Substitutions at the interface of a minibinder against calpastatin

The target is a protein annotated as calpastatin from Sphingomonadaceae, or possibly one domain of it. The site spans helices and adjoining loops, where nonpolar side chains lie among polar and charged ones.

Target sequence: MTDEYELQRFVDAQSAIYENAIGQLRGKALDPAWMAFVFPRFVNCYHDPSTETFAIGSLDEARAYLAHPLLGPRMRESIAALAWLHDLDPAEVLSEQDRQYLHSSLTLFGEATAEPLMRQMLALWFDCRADETTMVQLDLRP

Starting minibinder, 65 residues: MSEREKIVEAVRKRYEEAEKNGTGSEEDLKEIRKYKKLLAMGESSLDDPDAFAFFLEVLVRALSQ

Structure prediction before any mutation:
Amino acid sequence: MTDEYELQRFVDAQSAIYENAIGQLRGKALDPAWMAFVFPRFVNCYHDPSTETFAIGSLDEARAYLAHPLLGPRMRESIAALAWLHDLDPAEVLSEQDRQYLHSSLTLFGEATAEPLMRQMLALWFDCRADETTMVQLDLRP
Amino acid sequence: MSEREKIVEAVRKRYEEAEKNGTGSEEDLKEIRKYKKLLAMGESSLDDPDAFAFFLEVLVRALSQ
Repeated sequence: MTDEYELQRFVDAQSAIYENAIGQLRGKALDPAWMAFVFPRFVNCYHDPSTETFAIGSLDEARAYLAHPLLGPRMRESIAALAWLHDLDPAEVLSEQDRQYLHSSLTLFGEATAEPLMRQMLALWFDCRADETTMVQLDLRP
Repeated sequence: MSEREKIVEAVRKRYEEAEKNGTGSEEDLKEIRKYKKLLAMGESSLDDPDAFAFFLEVLVRALSQ
């Protein structure tokens, strides 16, 4: 089994910090220090060279991420944990950039799976709206 | 009307009551936003029993306050 998309970069980045990050998220803390590699965005949607290493480059990479035996379960756990923030307004707890990145991540992974979890979170946090920038970039990819 | 639809309709009625009875206070606006979000999630969850079960967990916690 090959790591065609070099997903090991996420495994390595998460190895020391994931349990603390998920614990903070469950305590209603959204810290930029780990959001970029727990909720990876689409690579071309929002220019930010500092987070590009942990951006997802294609819909096929997103599908491989969700199928990964470690990263897939972590992604689902992390996204589901957002439901416990139901009493928060994204504009009050996230910078505009972090909100856009989260919106991109949910949209990307929502296109990568038929599972309802991502659309449930889009409904809860973003009024059922997919991120338009992410959708346009996905449509332009060969 | 299915049981899932009845539950979502109950959330809709609470949202409508919160809007109707709201005084514009910060507390009332938070209540309106809460039910709006829960209604949207409930409607998004109607077509899948496992999704609806997850929605119910969120709903129960939100109402147990």

All structures and binding effects described here come from computation, not experiment. Target residues are always marked as such, and all others belong to the binder.

The starting design meets the site with its second and third helices. On helix 2, M41 rests against target Q120 and L124, and K37 hydrogen-bonds to the backbone of target L88. On helix 3, F54 covers target A80, A83 and L117, while A51 sits against target P116.

The first mutant carries R33H and A40M, both on helix 2, and comes out behind the starting design in the prediction. Originally, R33 only grazes target D89 and A40 lies against target A123. The mutant cannot be placed reliably, so its contacts are unknown. Methionine may be too large for the space that alanine occupies, but its effect cannot be separated from that of the histidine.

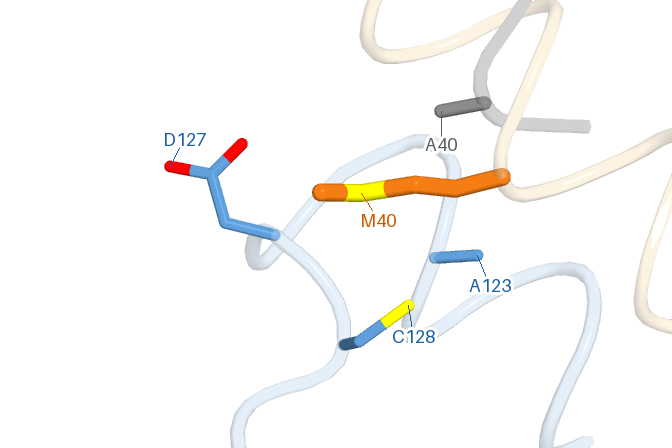
A40M beside target A123, D127 and C128, with the old side chain in gray, the new one in orange and target residues in blue. Here and below, any dashes link polar atoms that lie close in one sampled model; the text follows the consensus of the predictions, so the two can differ.

With S44E on helix 2 and R61D on helix 3, the modelled interface improves. S44 offers a backbone hydrogen bond to target R119, whereas the longer E44 lies along target R119 and Q120. D61 keeps the contact with target W84, adds a hydrogen bond to target H86 and removes a positive charge from beside target K28. Both acids plausibly suit their basic surroundings, enough to outweigh a lost salt bridge between D47 and target R119. Both substitutions are carried forward.

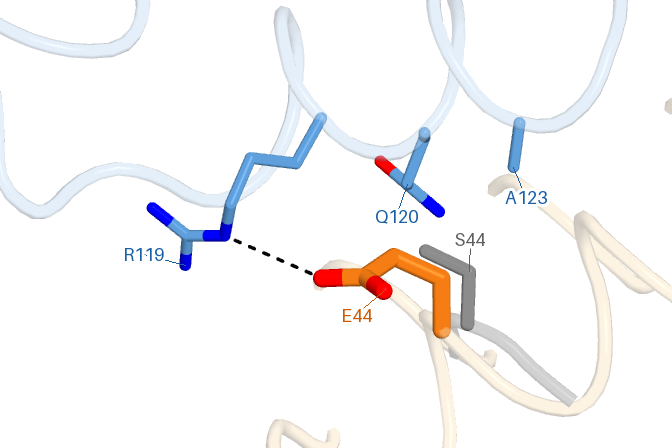
S44E with target R119, Q120 and A123.

Combining E44V with the reversion D61R puts the mutant far behind the best design so far in the prediction. No dependable bound arrangement emerges. Valine lacks the reach and charge of glutamate beside target R119, and arginine presumably restores the repulsion with target K28, so either substitution could contribute.

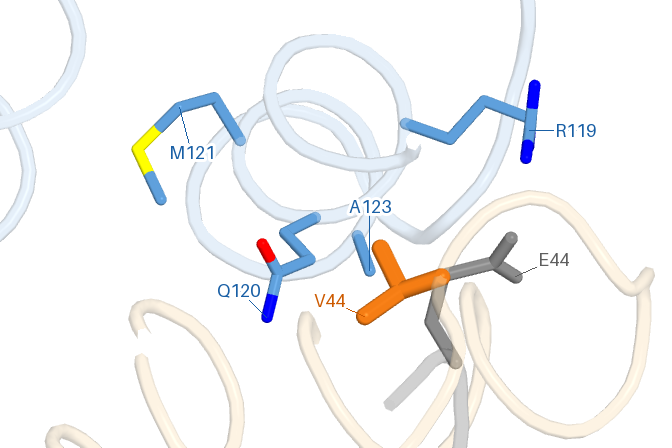
E44V laid onto the earlier design's pose, with target R119, Q120, M121 and A123.

The mutant with E44D and A51Q deteriorates sharply in the model, and its position on the target is uncertain. Aspartate keeps the charge at position 44 but may be too short to lie along target R119 and Q120. A51 is close enough to the target for its backbone to hydrogen-bond to target Q120, which suggests little room for a glutamine beside target P116.

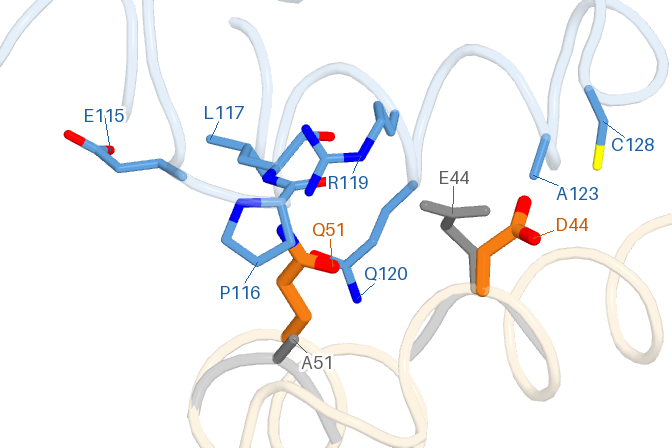
E44D and A51Q laid onto the earlier design's pose, near target P116, R119 and Q120.

K34R and M41F, both on helix 2, together come out ahead in the prediction. Neither lysine nor arginine at position 34 makes a lasting contact here. F41 retains the contacts that methionine has by now with target Q120, M121 and L124, and also reaches target A83. The aromatic ring probably fills this largely nonpolar patch more completely, although the pairing leaves that unproven. Both substitutions are kept.

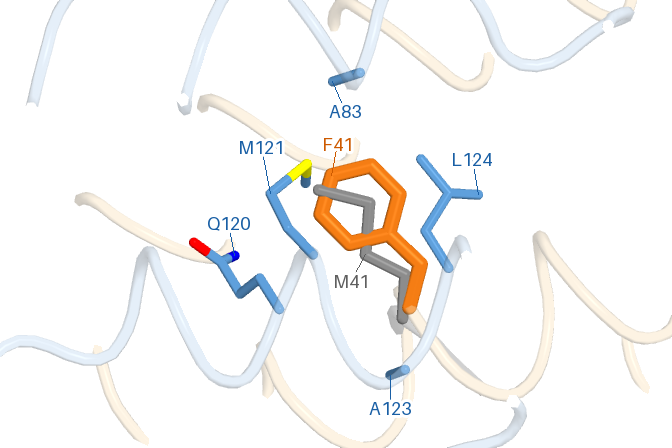
M41F among target A83, Q120, M121, A123 and L124.

When A51E and D61E are introduced on helix 3, the modelled interface deteriorates greatly. The binder no longer has a well-defined placement. Glutamate at position 51 may crowd target P116, while the extra methylene at position 61 could disturb the hydrogen bond to target H86 even though the charge is unchanged.

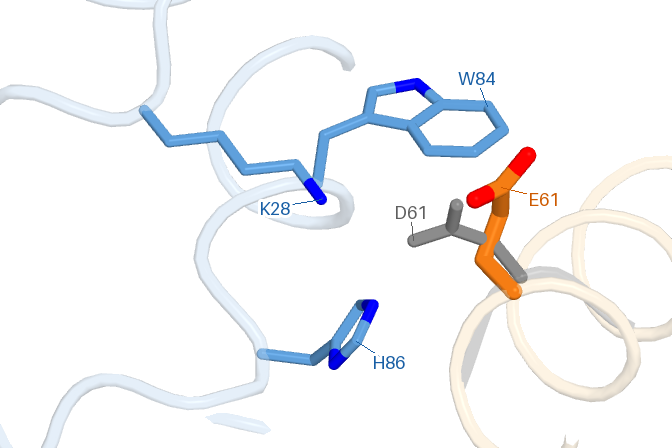
D61E laid onto the earlier design's pose, with target K28, W84 and H86.

Pairing A51E with V58I leaves the mutant far behind in the prediction, with no trustworthy contacts to inspect. In the best design so far, V58 nestles against target A83, W84 and H86, where isoleucine would add bulk. Each mutant that lengthens residue 51 has lost its defined placement, which points to limited space there, though each also carries a second substitution.

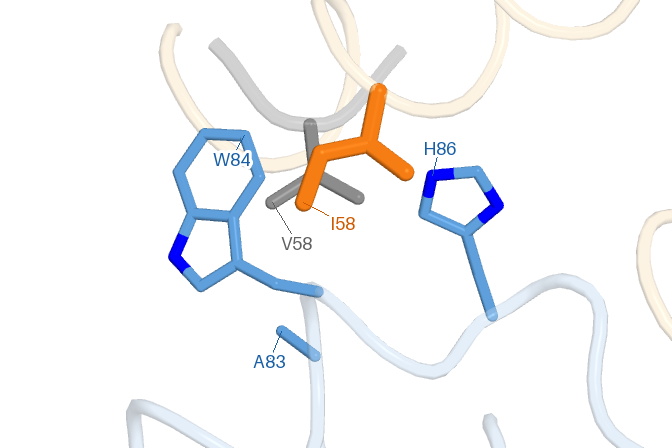
V58I laid onto the earlier design's pose, with target A83, W84 and H86.

R33Q and D61N replace two charges with neutral amides, and the modelled interface deteriorates markedly. R33 by this stage forms a salt bridge with target D89, whereas Q33 finds no regular partner. N61 still touches target W84 and hydrogen-bonds to target H86, but F41 slips away from target A83. The result suggests that charge matters at one or both positions.

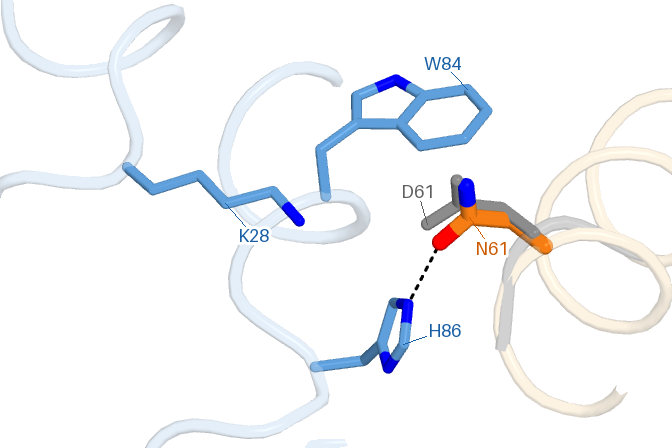
D61N with target K28, W84 and H86.

The single substitution F41I falls far behind in the prediction. Phenylalanine spans target A83, Q120, M121 and L124, while the isoleucine mutant cannot be positioned with confidence. Since methionine also supports a defined complex, hydrophobicity alone seems insufficient. Isoleucine is shorter and branches next to the backbone, so it probably fits the patch poorly.

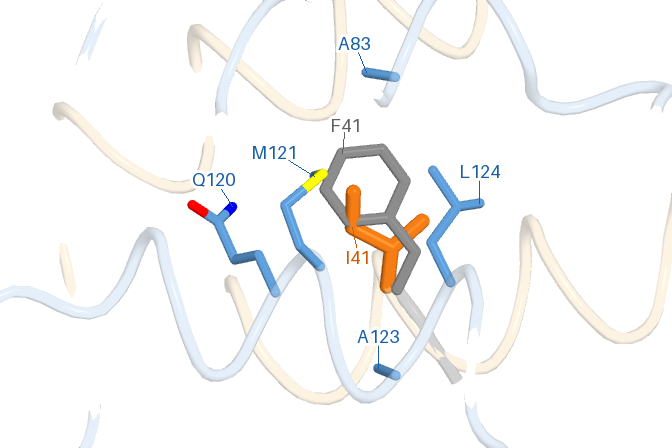
F41I laid onto the earlier design's pose, among target A83, Q120, M121, A123 and L124.

With K37R alone, on helix 2, the modelled interface improves. Both lysine and arginine hydrogen-bond to the backbone of target H86 and L88 and lean on target L124, so these contacts do not explain the gain. The broad guanidinium group may meet the loop's carbonyls with better geometry, and nearby R34 now touches target D87. K37R joins the best design so far.

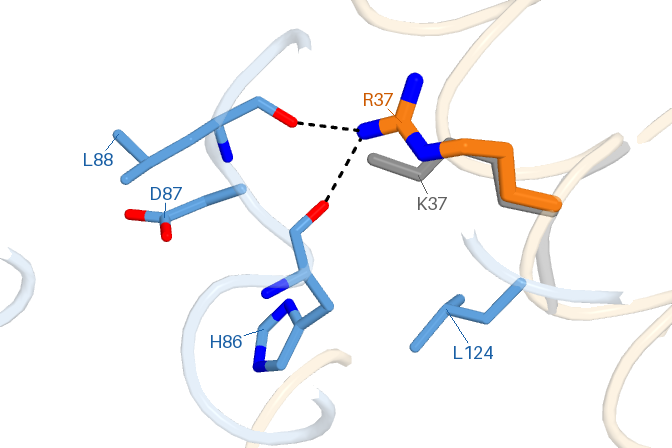
K37R with target H86, D87, L88 and L124.

A mutant bearing D50E and V58I, both on helix 3, comes out behind in the prediction. Position 50 has no persistent contact with either acid. I58 meets target A83, W84 and H86 just as valine does, but F41 loses target A83 and M121, and R34 loses target D87. The added bulk at position 58 may shift the seating of helix 2.

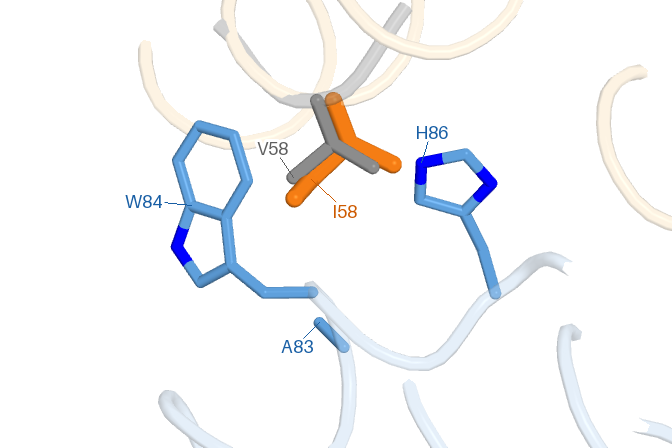
V58I with target A83, W84 and H86.

The modelled interface deteriorates with A51G and V60A. Position 60, on helix 3, does not engage the target in either form. G51 gives up alanine's contact with target P116 and its hydrogen bond to target Q120, which it now only brushes. F41 loses target A83, and F54 trades target L117 for target W84. New links from K36 to target D127 and from D48 to target Q120 apparently do not compensate.

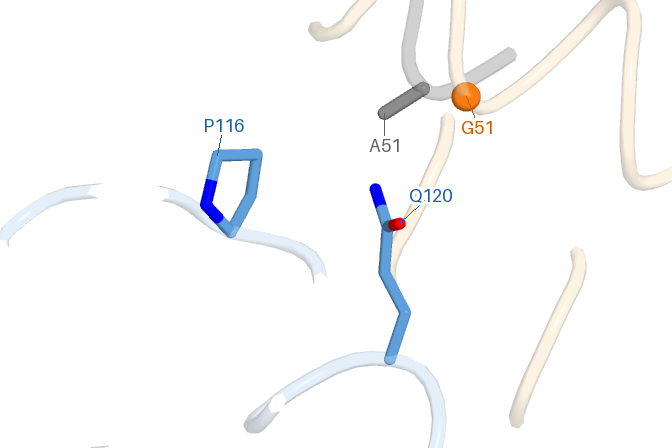
A51G with target P116 and Q120.

R34K together with A51G also trails the best design so far in the prediction. Lysine does not keep arginine's contact with target D87, and glycine again leaves target P116. The same shifts at F41 and F54 recur, and S45 loses its hydrogen bond to target Q120. The recurrence suggests that the glycine drives the rearrangement.

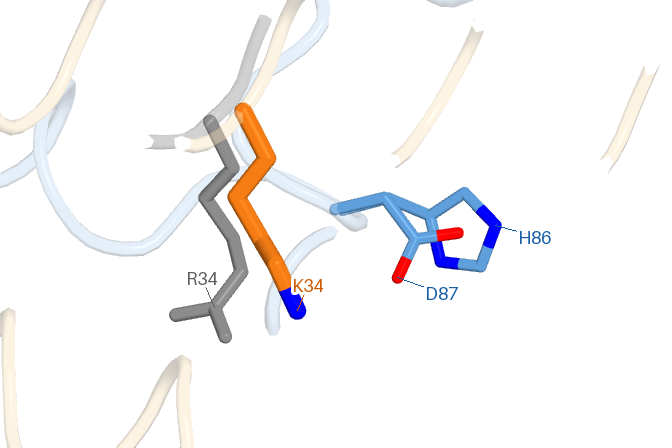
R34K with target H86 and D87.

For D50E combined with A51G, the modelled interface again deteriorates. E50, like aspartate, has no steady partner, and G51 makes only glancing contact with target Q120. D61 gains a salt bridge with target K28, yet F41 and F54 once more lose target A83 and L117, respectively. The alanine methyl group seems to help seat both aromatic rings.

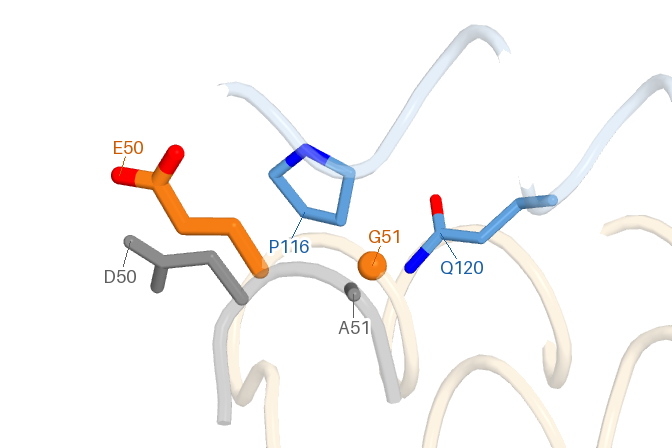
A51G and D50E with target P116 and Q120.

The mutant with A51G and V58I comes out behind in the prediction. I58 keeps valine's neighbours, the familiar losses at positions 51, 41 and 54 return, and A62 parts from target H86. Extra bulk further along helix 3 evidently does not make up for the methyl group removed at position 51.

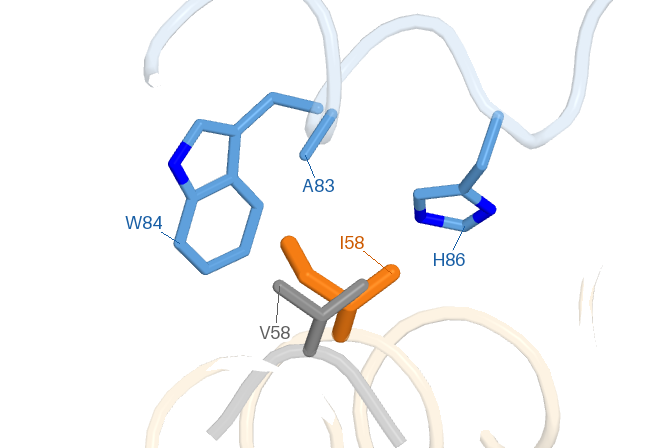
V58I beside target A83, W84 and H86.

R34T with V58L causes a large deterioration of the modelled interface. L58 still contacts target A83, W84 and H86, but T34 does not hold on to target D87. R33 also loses its salt bridge with target D89, and R37 its hydrogen bond to the backbone of target H86. A looser hold on this target loop is a likely cause, and either substitution could produce it.

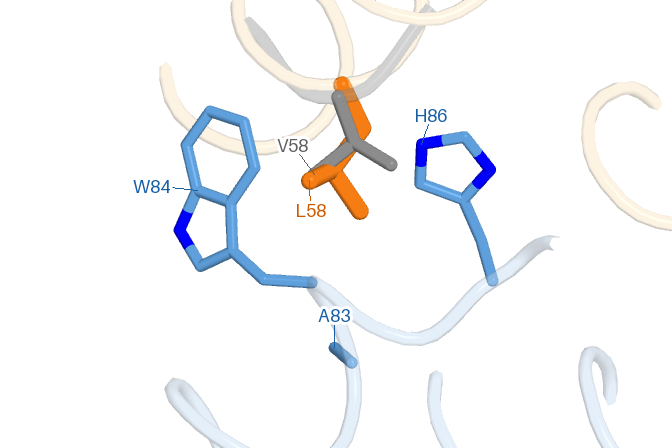
V58L with target A83, W84 and H86.

K36E on helix 2 and A62M on helix 3 put the mutant far behind in the prediction. K36 lightly touches target D127, whereas E36 makes no stable contact and may be repelled by that aspartate. M62 meets target H86 as alanine does, while F41 loses target A83. These modest changes do not fully explain so large a drop.

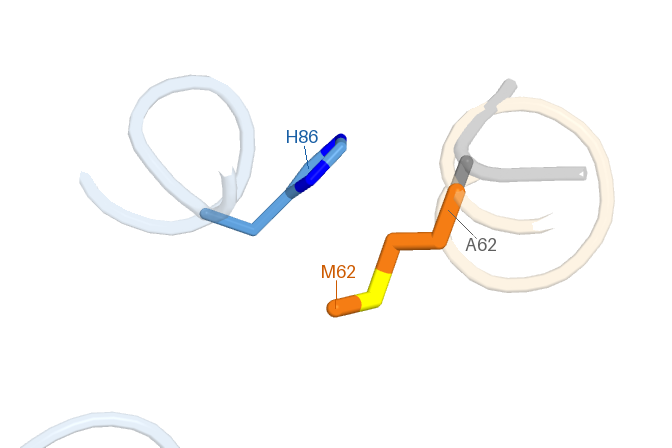
A62M with target H86.

The best design overall carries K34R, K37R, M41F, S44E and R61D. It comes out far ahead of the starting design in the prediction, and its interface is modelled with confidence.

Final sequence: MSEREKIVEAVRKRYEEAEKNGTGSEEDLKEIRRYKRLLAFGEESLDDPDAFAFFLEVLVDALSQ

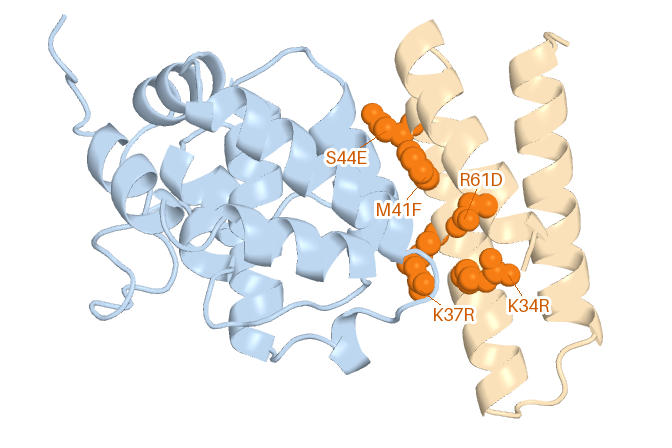
The whole final complex, with the target in pale blue, the binder in pale orange and the side chains that differ from the start as orange spheres.

The predictions favor a nonpolar centre, with F41 spanning target A83, M121 and L124, and F54, which is never varied, covering target A80, A83 and L117. Small side chains surround it: A40 at target A123, A51 at target P116, and V58 and A62 at target H86. They also favor arginines along the target loop, with R37 bonding to its backbone, R34 at target D87 and R33 at target D89. Acids suit the basic edges, with E44 forming a salt bridge to target R119 and D61 bonding to target H86 near target K28.

The predictions disfavor isoleucine at position 41, either glycine or a long polar side chain at 51, larger side chains at 40, 58 and 62, and loss of the charges that complement the target. Only the preferences at positions 37 and 41 rest on single substitutions, so the others are less certain.